# Shaping a minibinder against a VRR-NUC domain protein

The target was a VRR-NUC domain protein, a member of a nuclease family, and the sequence used may represent just one domain. Its binding site combined strands bearing aromatic and other hydrophobic side chains with neighbouring helices and loops.

Target sequence: MKESYIVKAILKHLKRVPGCFCWKEHGGMYGTAGIPDIIACIGGRFFAFEVKTERGRATKLQEATLRKILAAGGMASVVRSVADVQAVIEDALHRDKDCKGTIHKKEEIPDELDERI

Starting minibinder, 94 residues: GEEERKELEFGKEAIRNINAFREKYLELYKKAESEEYQEKLEEMAAVFQGILLVGLVKGKEAGKKLAKEYAKLLDPNDEDYRELFEDADRVLNQ

Computed backbone of the complex, before any changes:
Amino acid sequence: MKESYIVKAILKHLKRVPGCFCWKEHGGMYGTAGIPDIIACIGGRFFAFEVKTERGRATKLQEATLRKILAAGGMASVVRSVADVQAVIEDALHRDKDCKGTIHKKEEIPDELDERI
Amino acid sequence: GEEERKELEFGKEAIRNINAFREKYLELYKKAESEEYQEKLEEMAAVFQGILLVGLVKGKEAGKKLAKEYAKLLDPNDEDYRELFEDADRVLNQ
Repeated sequence: MKESYIVKAILKHLKRVPGCFCWKEHGGMYGTAGIPDIIACIGGRFFAFEVKTERGRATKLQEATLRKILAAGGMASVVRSVADVQAVIEDALHRDKDCKGTIHKKEEIPDELDERI
Repeated sequence: GEEERKELEFGKEAIRNINAFREKYLELYKKAESEEYQEKLEEMAAVFQGILLVGLVKGKEAGKKLAKEYAKLLDPNDEDYRELFEDADRVLNQ
């Protein structure tokens, strides 16, 4: 399945999420490398999703971008499906109700990337 | 170091401004009387987000460069876009 098809499916889903502002503009005008494929604001939280196919890997630039977003207080993850996006959103909202955490970067970004920050 | 602290504070400021901008434009979007105006608001939100996110990821000078490129394509003399570029510049020069 092409990455662009996955991106379109995620955007379609996000447009149905209550309180979600997800507009398509991921640097296509200038092809800025490393900018995440999808940006969404949900419940006042910033989410960035880097979309990959089942076999795709984030580049070093993409990984560094996600780490900078996490450090700045945003939520950032590599996702491969609508289900992945749903899980990231659900975990973020659940964590706020129980305690303040940033667990999503550990599930989607290898620990060795965290060591570089 | 002091530079690393300033970079982190800029990143937090960039994200806060993107969120605030999008929330403001949702209210305008709900009141928009035409699809053409709604599409302009969506474009503006994407442009503002792009400038500040590039600033966060690649550094303030990259964000400023992107803003100049957008200004060549989007008519910065349009009052809405002029305010957008002024706001982005204010954040980038912190």

All structures and effects on binding were computed, and none was measured. Each mutant was built on the incumbent, the best design up to that point, and compared with it. Residues belong to the binder unless identified as the target's.

In the starting model, binder helix 1 ran from the target's helical Ala71 and Ala72 to its strand residues Phe46, Trp23 and Phe21. Helix 2 lay against target Trp23, Ile35, Ile39 and Lys68, while helix 3 met the target loop carrying Met29 and Tyr30.

## Around the target's helical edge

Gly11→Trp/Gln49→His came out behind in the prediction. Gly11, in helix 1, had grazed target Ala72, and Gln49, in helix 2, had rested against target Ile39. The mutant could not be placed reliably on the target. An indole ring may not fit where glycine sat, but the two mutations' effects could not be separated.

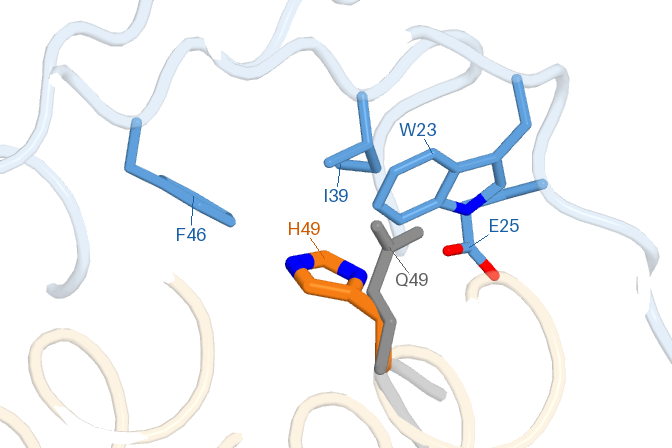
Gln49→His, with the old side chain in gray, the new one in orange, and target Trp23, Glu25, Ile39 and Phe46 in blue. In every panel, a dashed line is a polar contact in that particular model; the text goes by what most predictions agree on, which may be fewer bonds.

Glu7→Trp was predicted to be damaging. This helix 1 glutamate had been just within reach of target Lys68, and with tryptophan the model found no dependable binding arrangement. Exchanging an acid for a bulky ring beside a lysine plausibly sacrificed a favorable charge pairing.

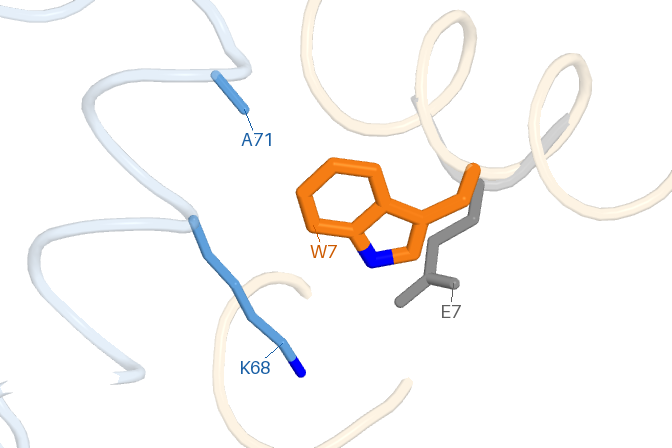
Glu7→Trp laid onto the incumbent's pose, with target Lys68 and Ala71.

Leu8→Val left predicted affinity about the same and was not kept. Leucine had leaned from helix 1 onto target Ala71, which the shorter valine only brushed. That contact apparently contributed little.

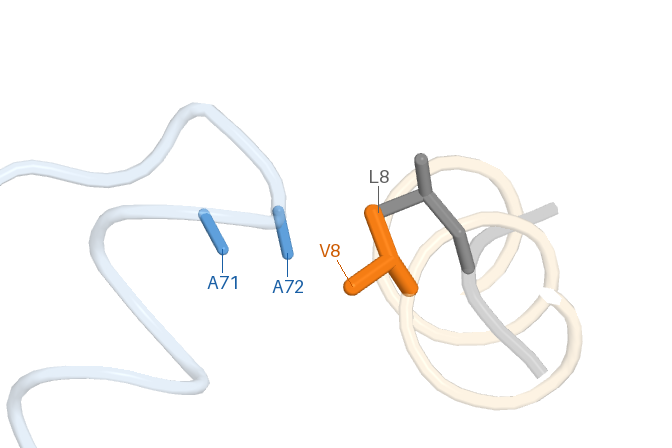
Leu8→Val beside target Ala71 and Ala72.

## The perimeter of the site

Leu73→Tyr, in helix 3, was predicted to be tolerated, and the incumbent stayed. Leucine had touched target Met29, whereas tyrosine found no consistent partner. Elsewhere, Leu56 gained contact with target Ile69, so the loss may have been either offset or unimportant.

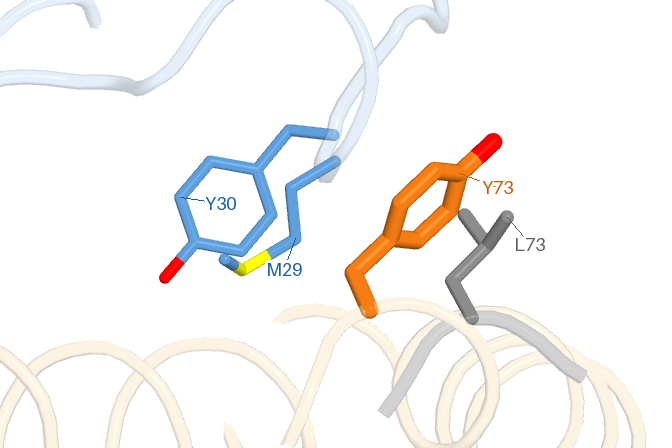
Leu73→Tyr near target Met29 and Tyr30.

With Glu7→Phe, predicted affinity fell. As with tryptophan, replacing the glutamate near target Lys68 left the binder's placement uncertain. The agreement between these two mutants suggested that the position suited an acid better than an aromatic ring, although charge and shape had changed together.

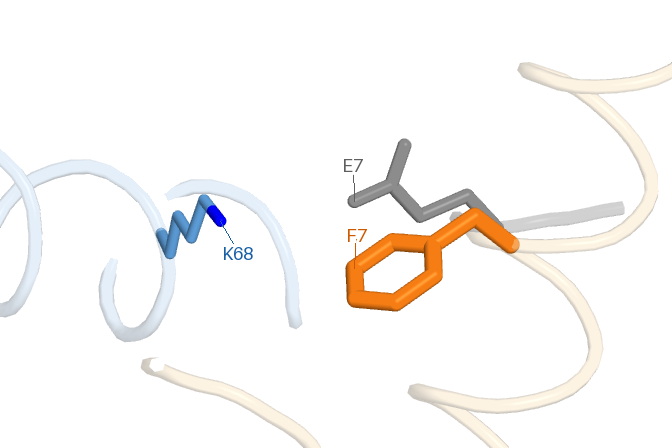
Glu7→Phe laid onto the incumbent's pose, with target Lys68.

Leu26→Met made no appreciable difference to the prediction, so leucine remained. Both side chains reached from helix 1 to target Phe21. Methionine is flexible, hydrophobic and close to leucine in volume, and probably covered the ring about as well.

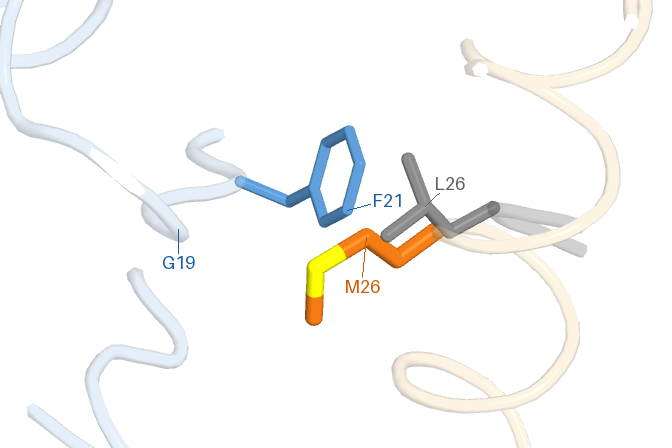
Leu26→Met with target Gly19 and Phe21.

## The aromatic face of the strands

Tyr25→Ala/Gln49→Ser came out ahead in the prediction and became the incumbent. Tyr25, in helix 1, had lacked a stable target partner, yet the much smaller alanine lay against target Phe21. Ser49 gave up glutamine's contact with target Ile39 without settling on another, and Arg22 lost its hydrogen bond to the backbone of target Phe21. Smaller side chains may have let the helices sit better on the strands, but neither mutation could be credited alone.

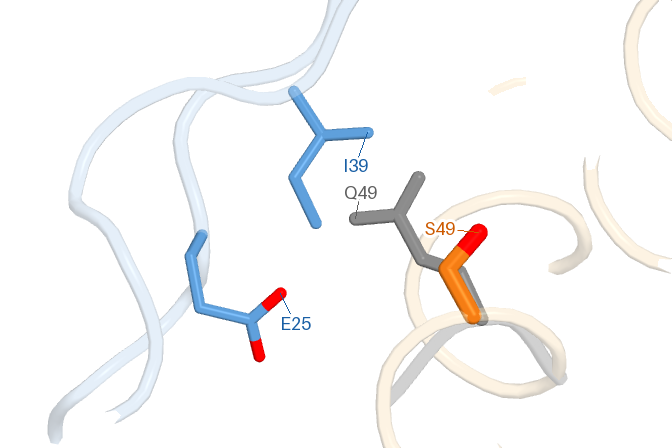
Gln49→Ser with target Glu25 and Ile39.

Leu26→Tyr was neutral in the prediction and was not carried forward. In this incumbent, leucine touched target Gly19 and Phe21, while tyrosine kept only Phe21. Together with the methionine mutant, this suggested that various large side chains could cover that ring.

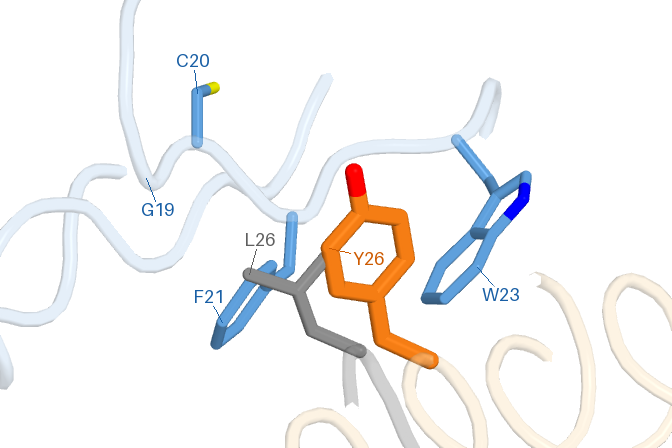
Leu26→Tyr among target Gly19, Cys20, Phe21 and Trp23.

On Ile18→Phe, the modelled interface deteriorated. The helix 1 isoleucine had met target Phe46, and phenylalanine additionally reached target Trp23 and Ile39. Glu23 picked up target Gly44, while Glu42 lost target Trp23. The ring may have crowded this central patch, a reminder that touching more residues need not mean fitting better.

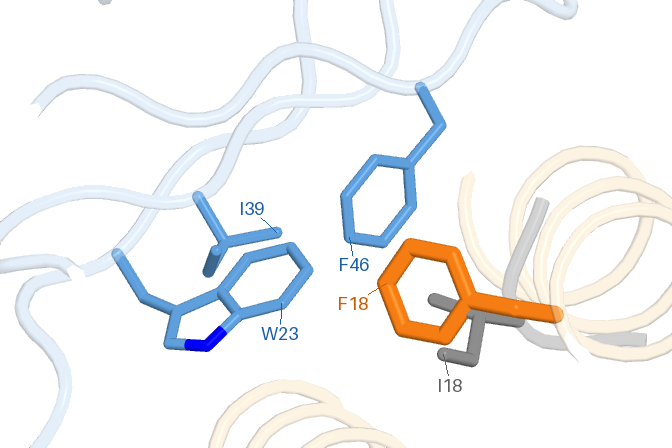
Ile18→Phe facing target Trp23, Ile39 and Phe46.

## The end of binder helix 2

Val57→Ile was predicted to be tolerated, with no gain to displace the incumbent. Both residues contacted target Thr65 and hydrogen-bonded through their backbone to target Lys68, a bond that needs no particular side chain. Isoleucine also reached target Ile35, and other contacts appeared farther away, but these additions brought no evident benefit.

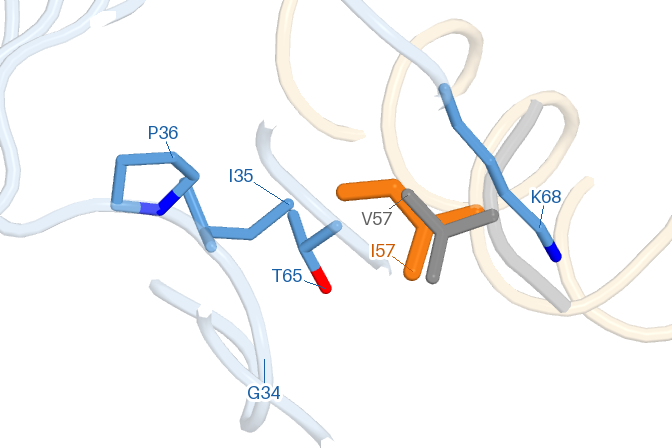
Val57→Ile with target Ile35, Thr65 and Lys68.

Lys58→Glu raised predicted affinity and was carried forward. Lysine had skimmed the target's loop residues Thr32 and Ala33, and glutamate skimmed only Ala33. Meanwhile, Glu42 shifted from target Trp23 to target Phe21, and Leu73 from target Tyr30 to target Met29. These contacts did not explain the gain, though the charge reversal may have suited a target rich in basic residues.

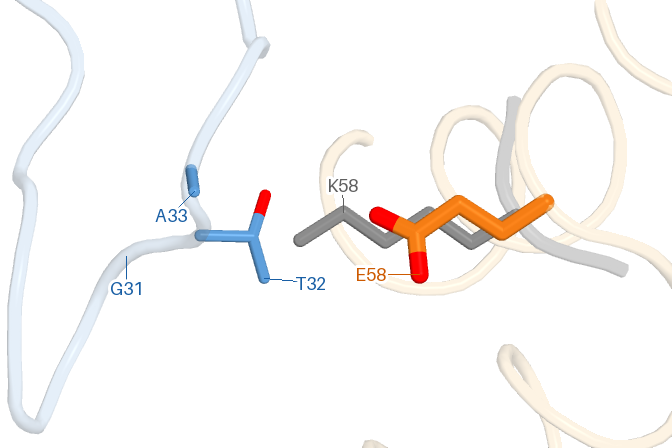
Lys58→Glu beside target Gly31, Thr32 and Ala33.

## Where binder helix 2 crosses the strands

Ala25→Val/Glu42→Tyr fell behind the incumbent in the prediction. Valine retained alanine's contact with target Phe21, but position 42, in helix 2, moved from that ring to target Trp23. Tyr29 also lost target Phe21, and Asn19 lost target Cys41. Added bulk at either position might have disturbed the surrounding fit.

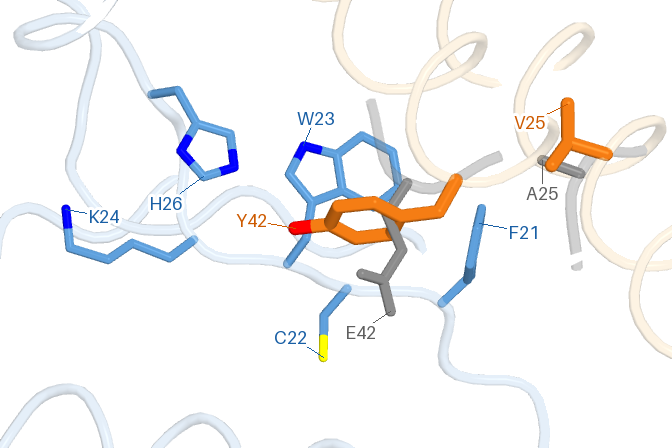
Ala25→Val/Glu42→Tyr with target Phe21, Cys22, Trp23, Lys24 and His26.

Leu53→Lys was predicted to be severely damaging. Leucine had nestled among target Ile35, Ile39 and Phe46, and the mutant yielded no trustworthy model of the complex. The likely cause was the cost of stripping water from a charged amine to bury it among hydrophobic groups.

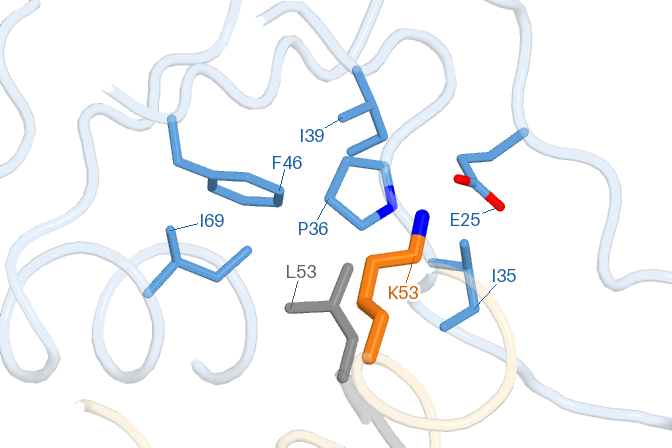
Leu53→Lys among target Ile35, Ile39, Phe46 and Ile69.

With Ser49→Asn, predicted affinity fell sharply. Serine had held no persistent target contact, whereas asparagine pressed against target Trp23. Arg22 lost that ring and exchanged its hydrogen bond to the backbone of target Ile39 for bonds to target Gly19 and Cys41, while Asn19 lost target Cys41. The position seemed to have little room for an amide, consistent with the earlier gain when serine replaced glutamine in a double mutant.

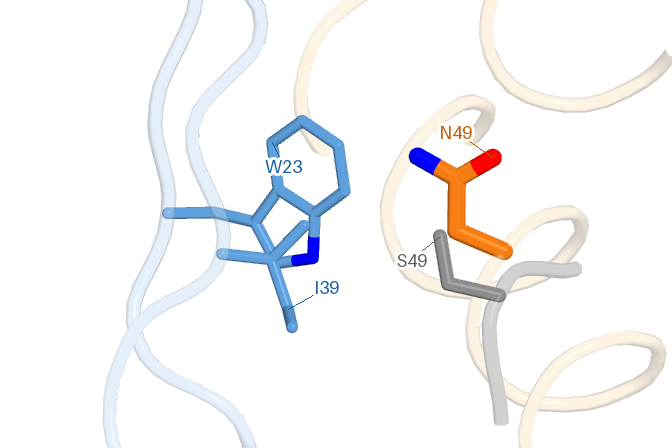
Ser49→Asn next to target Trp23 and Ile39.

## From the target's loop back to its strands

Leu73→Glu was predicted to be advantageous and entered the incumbent. Leucine had contacted target Met29, while glutamate lay against target Tyr30. Among other shifts, Glu7 engaged target Lys68, Ile18 reached target Trp23, and Asn19 lost target Cys41 and Phe46. Glutamate can offer its methylene groups to a ring while keeping its charge in water. Since tyrosine had made no difference here, the charge may have mattered, though so may the distant rearrangements.

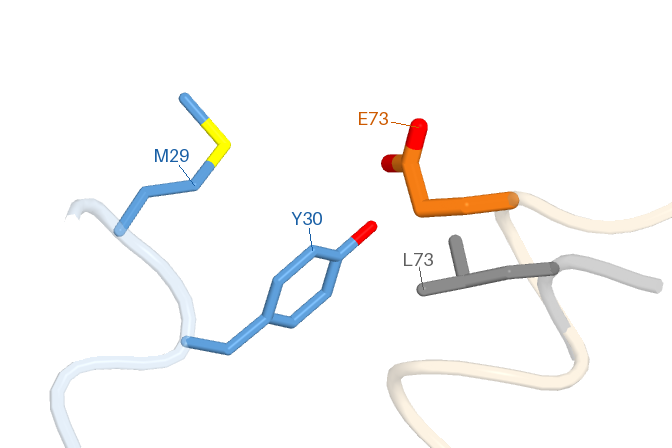
Leu73→Glu with target Met29 and Tyr30.

Glu42→Leu came out far behind in the prediction. In this incumbent, glutamate formed a salt bridge with target Lys15 and touched target Phe21. Leucine preserved only the ring contact. Despite some new packing elsewhere, Ser49 lost the hydrogen bond it had by then formed with target Trp23, and the recent contacts of Glu7 and Ile18 disappeared. Hydrophobic contact alone appeared insufficient at position 42.

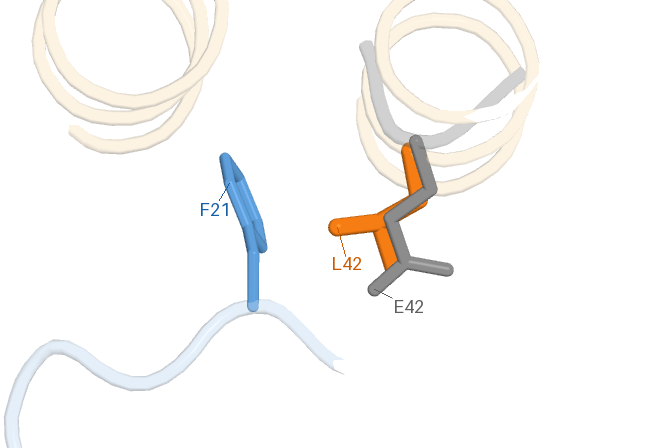
Glu42→Leu with target Phe21, the incumbent laid onto the mutant's pose.

With Arg22→Ala, the modelled interface improved greatly, giving a new incumbent. The helix 1 arginine had contacted target Phe21 and Cys41 and hydrogen-bonded to the backbone of target Gly19 and Cys41. Alanine surrendered those bonds and sat against target Trp23 and Cys41. Asn19 regained target Cys41 and Phe46, and Leu26 reached target Cys20. Accommodating a long, charged side chain on this hydrophobic face had probably cost more than its hydrogen bonds returned.

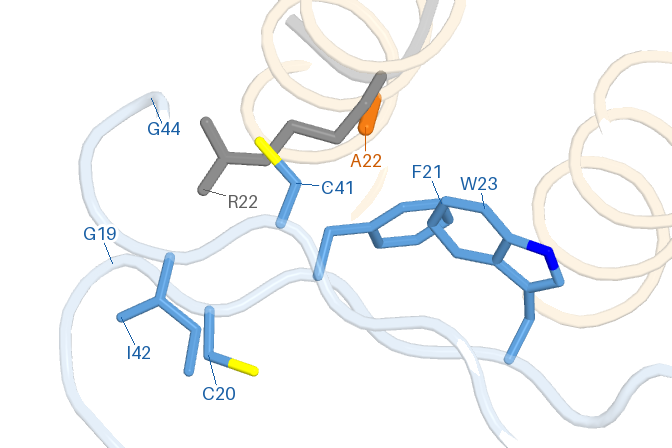
Arg22→Ala with target Gly19, Phe21, Trp23 and Cys41.

Glu42→Gln came out level in the prediction, so glutamate stayed. Glutamine lost the salt bridge to target Lys15 but kept target Phe21, added target Trp23 and hydrogen-bonded to the backbone of target Cys22. Set beside the leucine mutant and the tyrosine-containing double mutant, this suggested that a polar side chain of glutamate's shape mattered more than its charge.

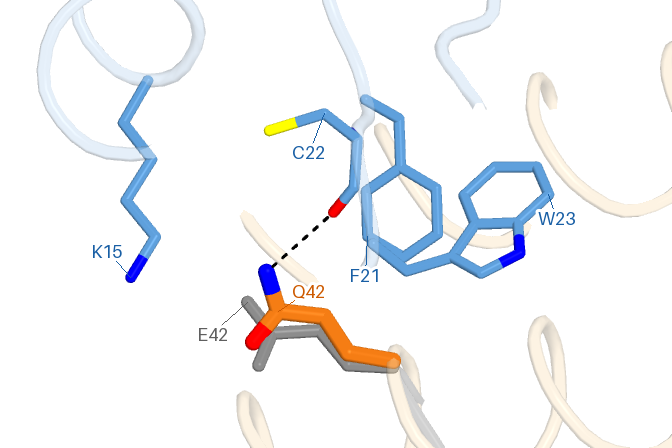
Glu42→Gln with target Lys15, Phe21, Cys22 and Trp23.

## The whole interface

The best design carried Tyr25→Ala/Gln49→Ser, Lys58→Glu, Leu73→Glu and Arg22→Ala. It came out far ahead of the starting design in the prediction, and its interface was modelled with confidence.

Final sequence: GEEERKELEFGKEAIRNINAFAEKALELYKKAESEEYQEKLEEMAAVFSGILLVGLVEGKEAGKKLAKEYAKELDPNDEDYRELFEDADRVLNQ

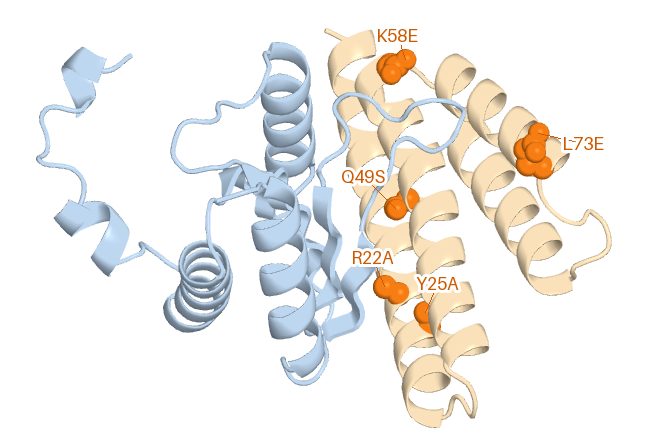
The final complex, with the target in pale blue, the binder in pale orange and the side chains that differ from the start as orange spheres.

The predictions favored a hydrophobic center, with Ile15, Ile18 and Leu53 around target Phe46, and Leu53 also meeting target Ile35 and Ile69. Facing target Phe21 and Trp23, they favored small residues: most clearly Ala22, along with Ser49, which finally hydrogen-bonded to target Trp23 and Glu25, and possibly Ala25, which was never varied alone.

Around that center, the predictions favored glutamate at position 7 by target Lys68, at 58 and 73 by the target's loop, and either glutamate or glutamine at 42. Positions 8, 26 and 57 accepted the largely nonpolar alternatives tried. The changes to avoid, by these predictions, were aromatic rings at 7 or 18, arginine at 22, leucine at 42, asparagine at 49 and lysine at 53.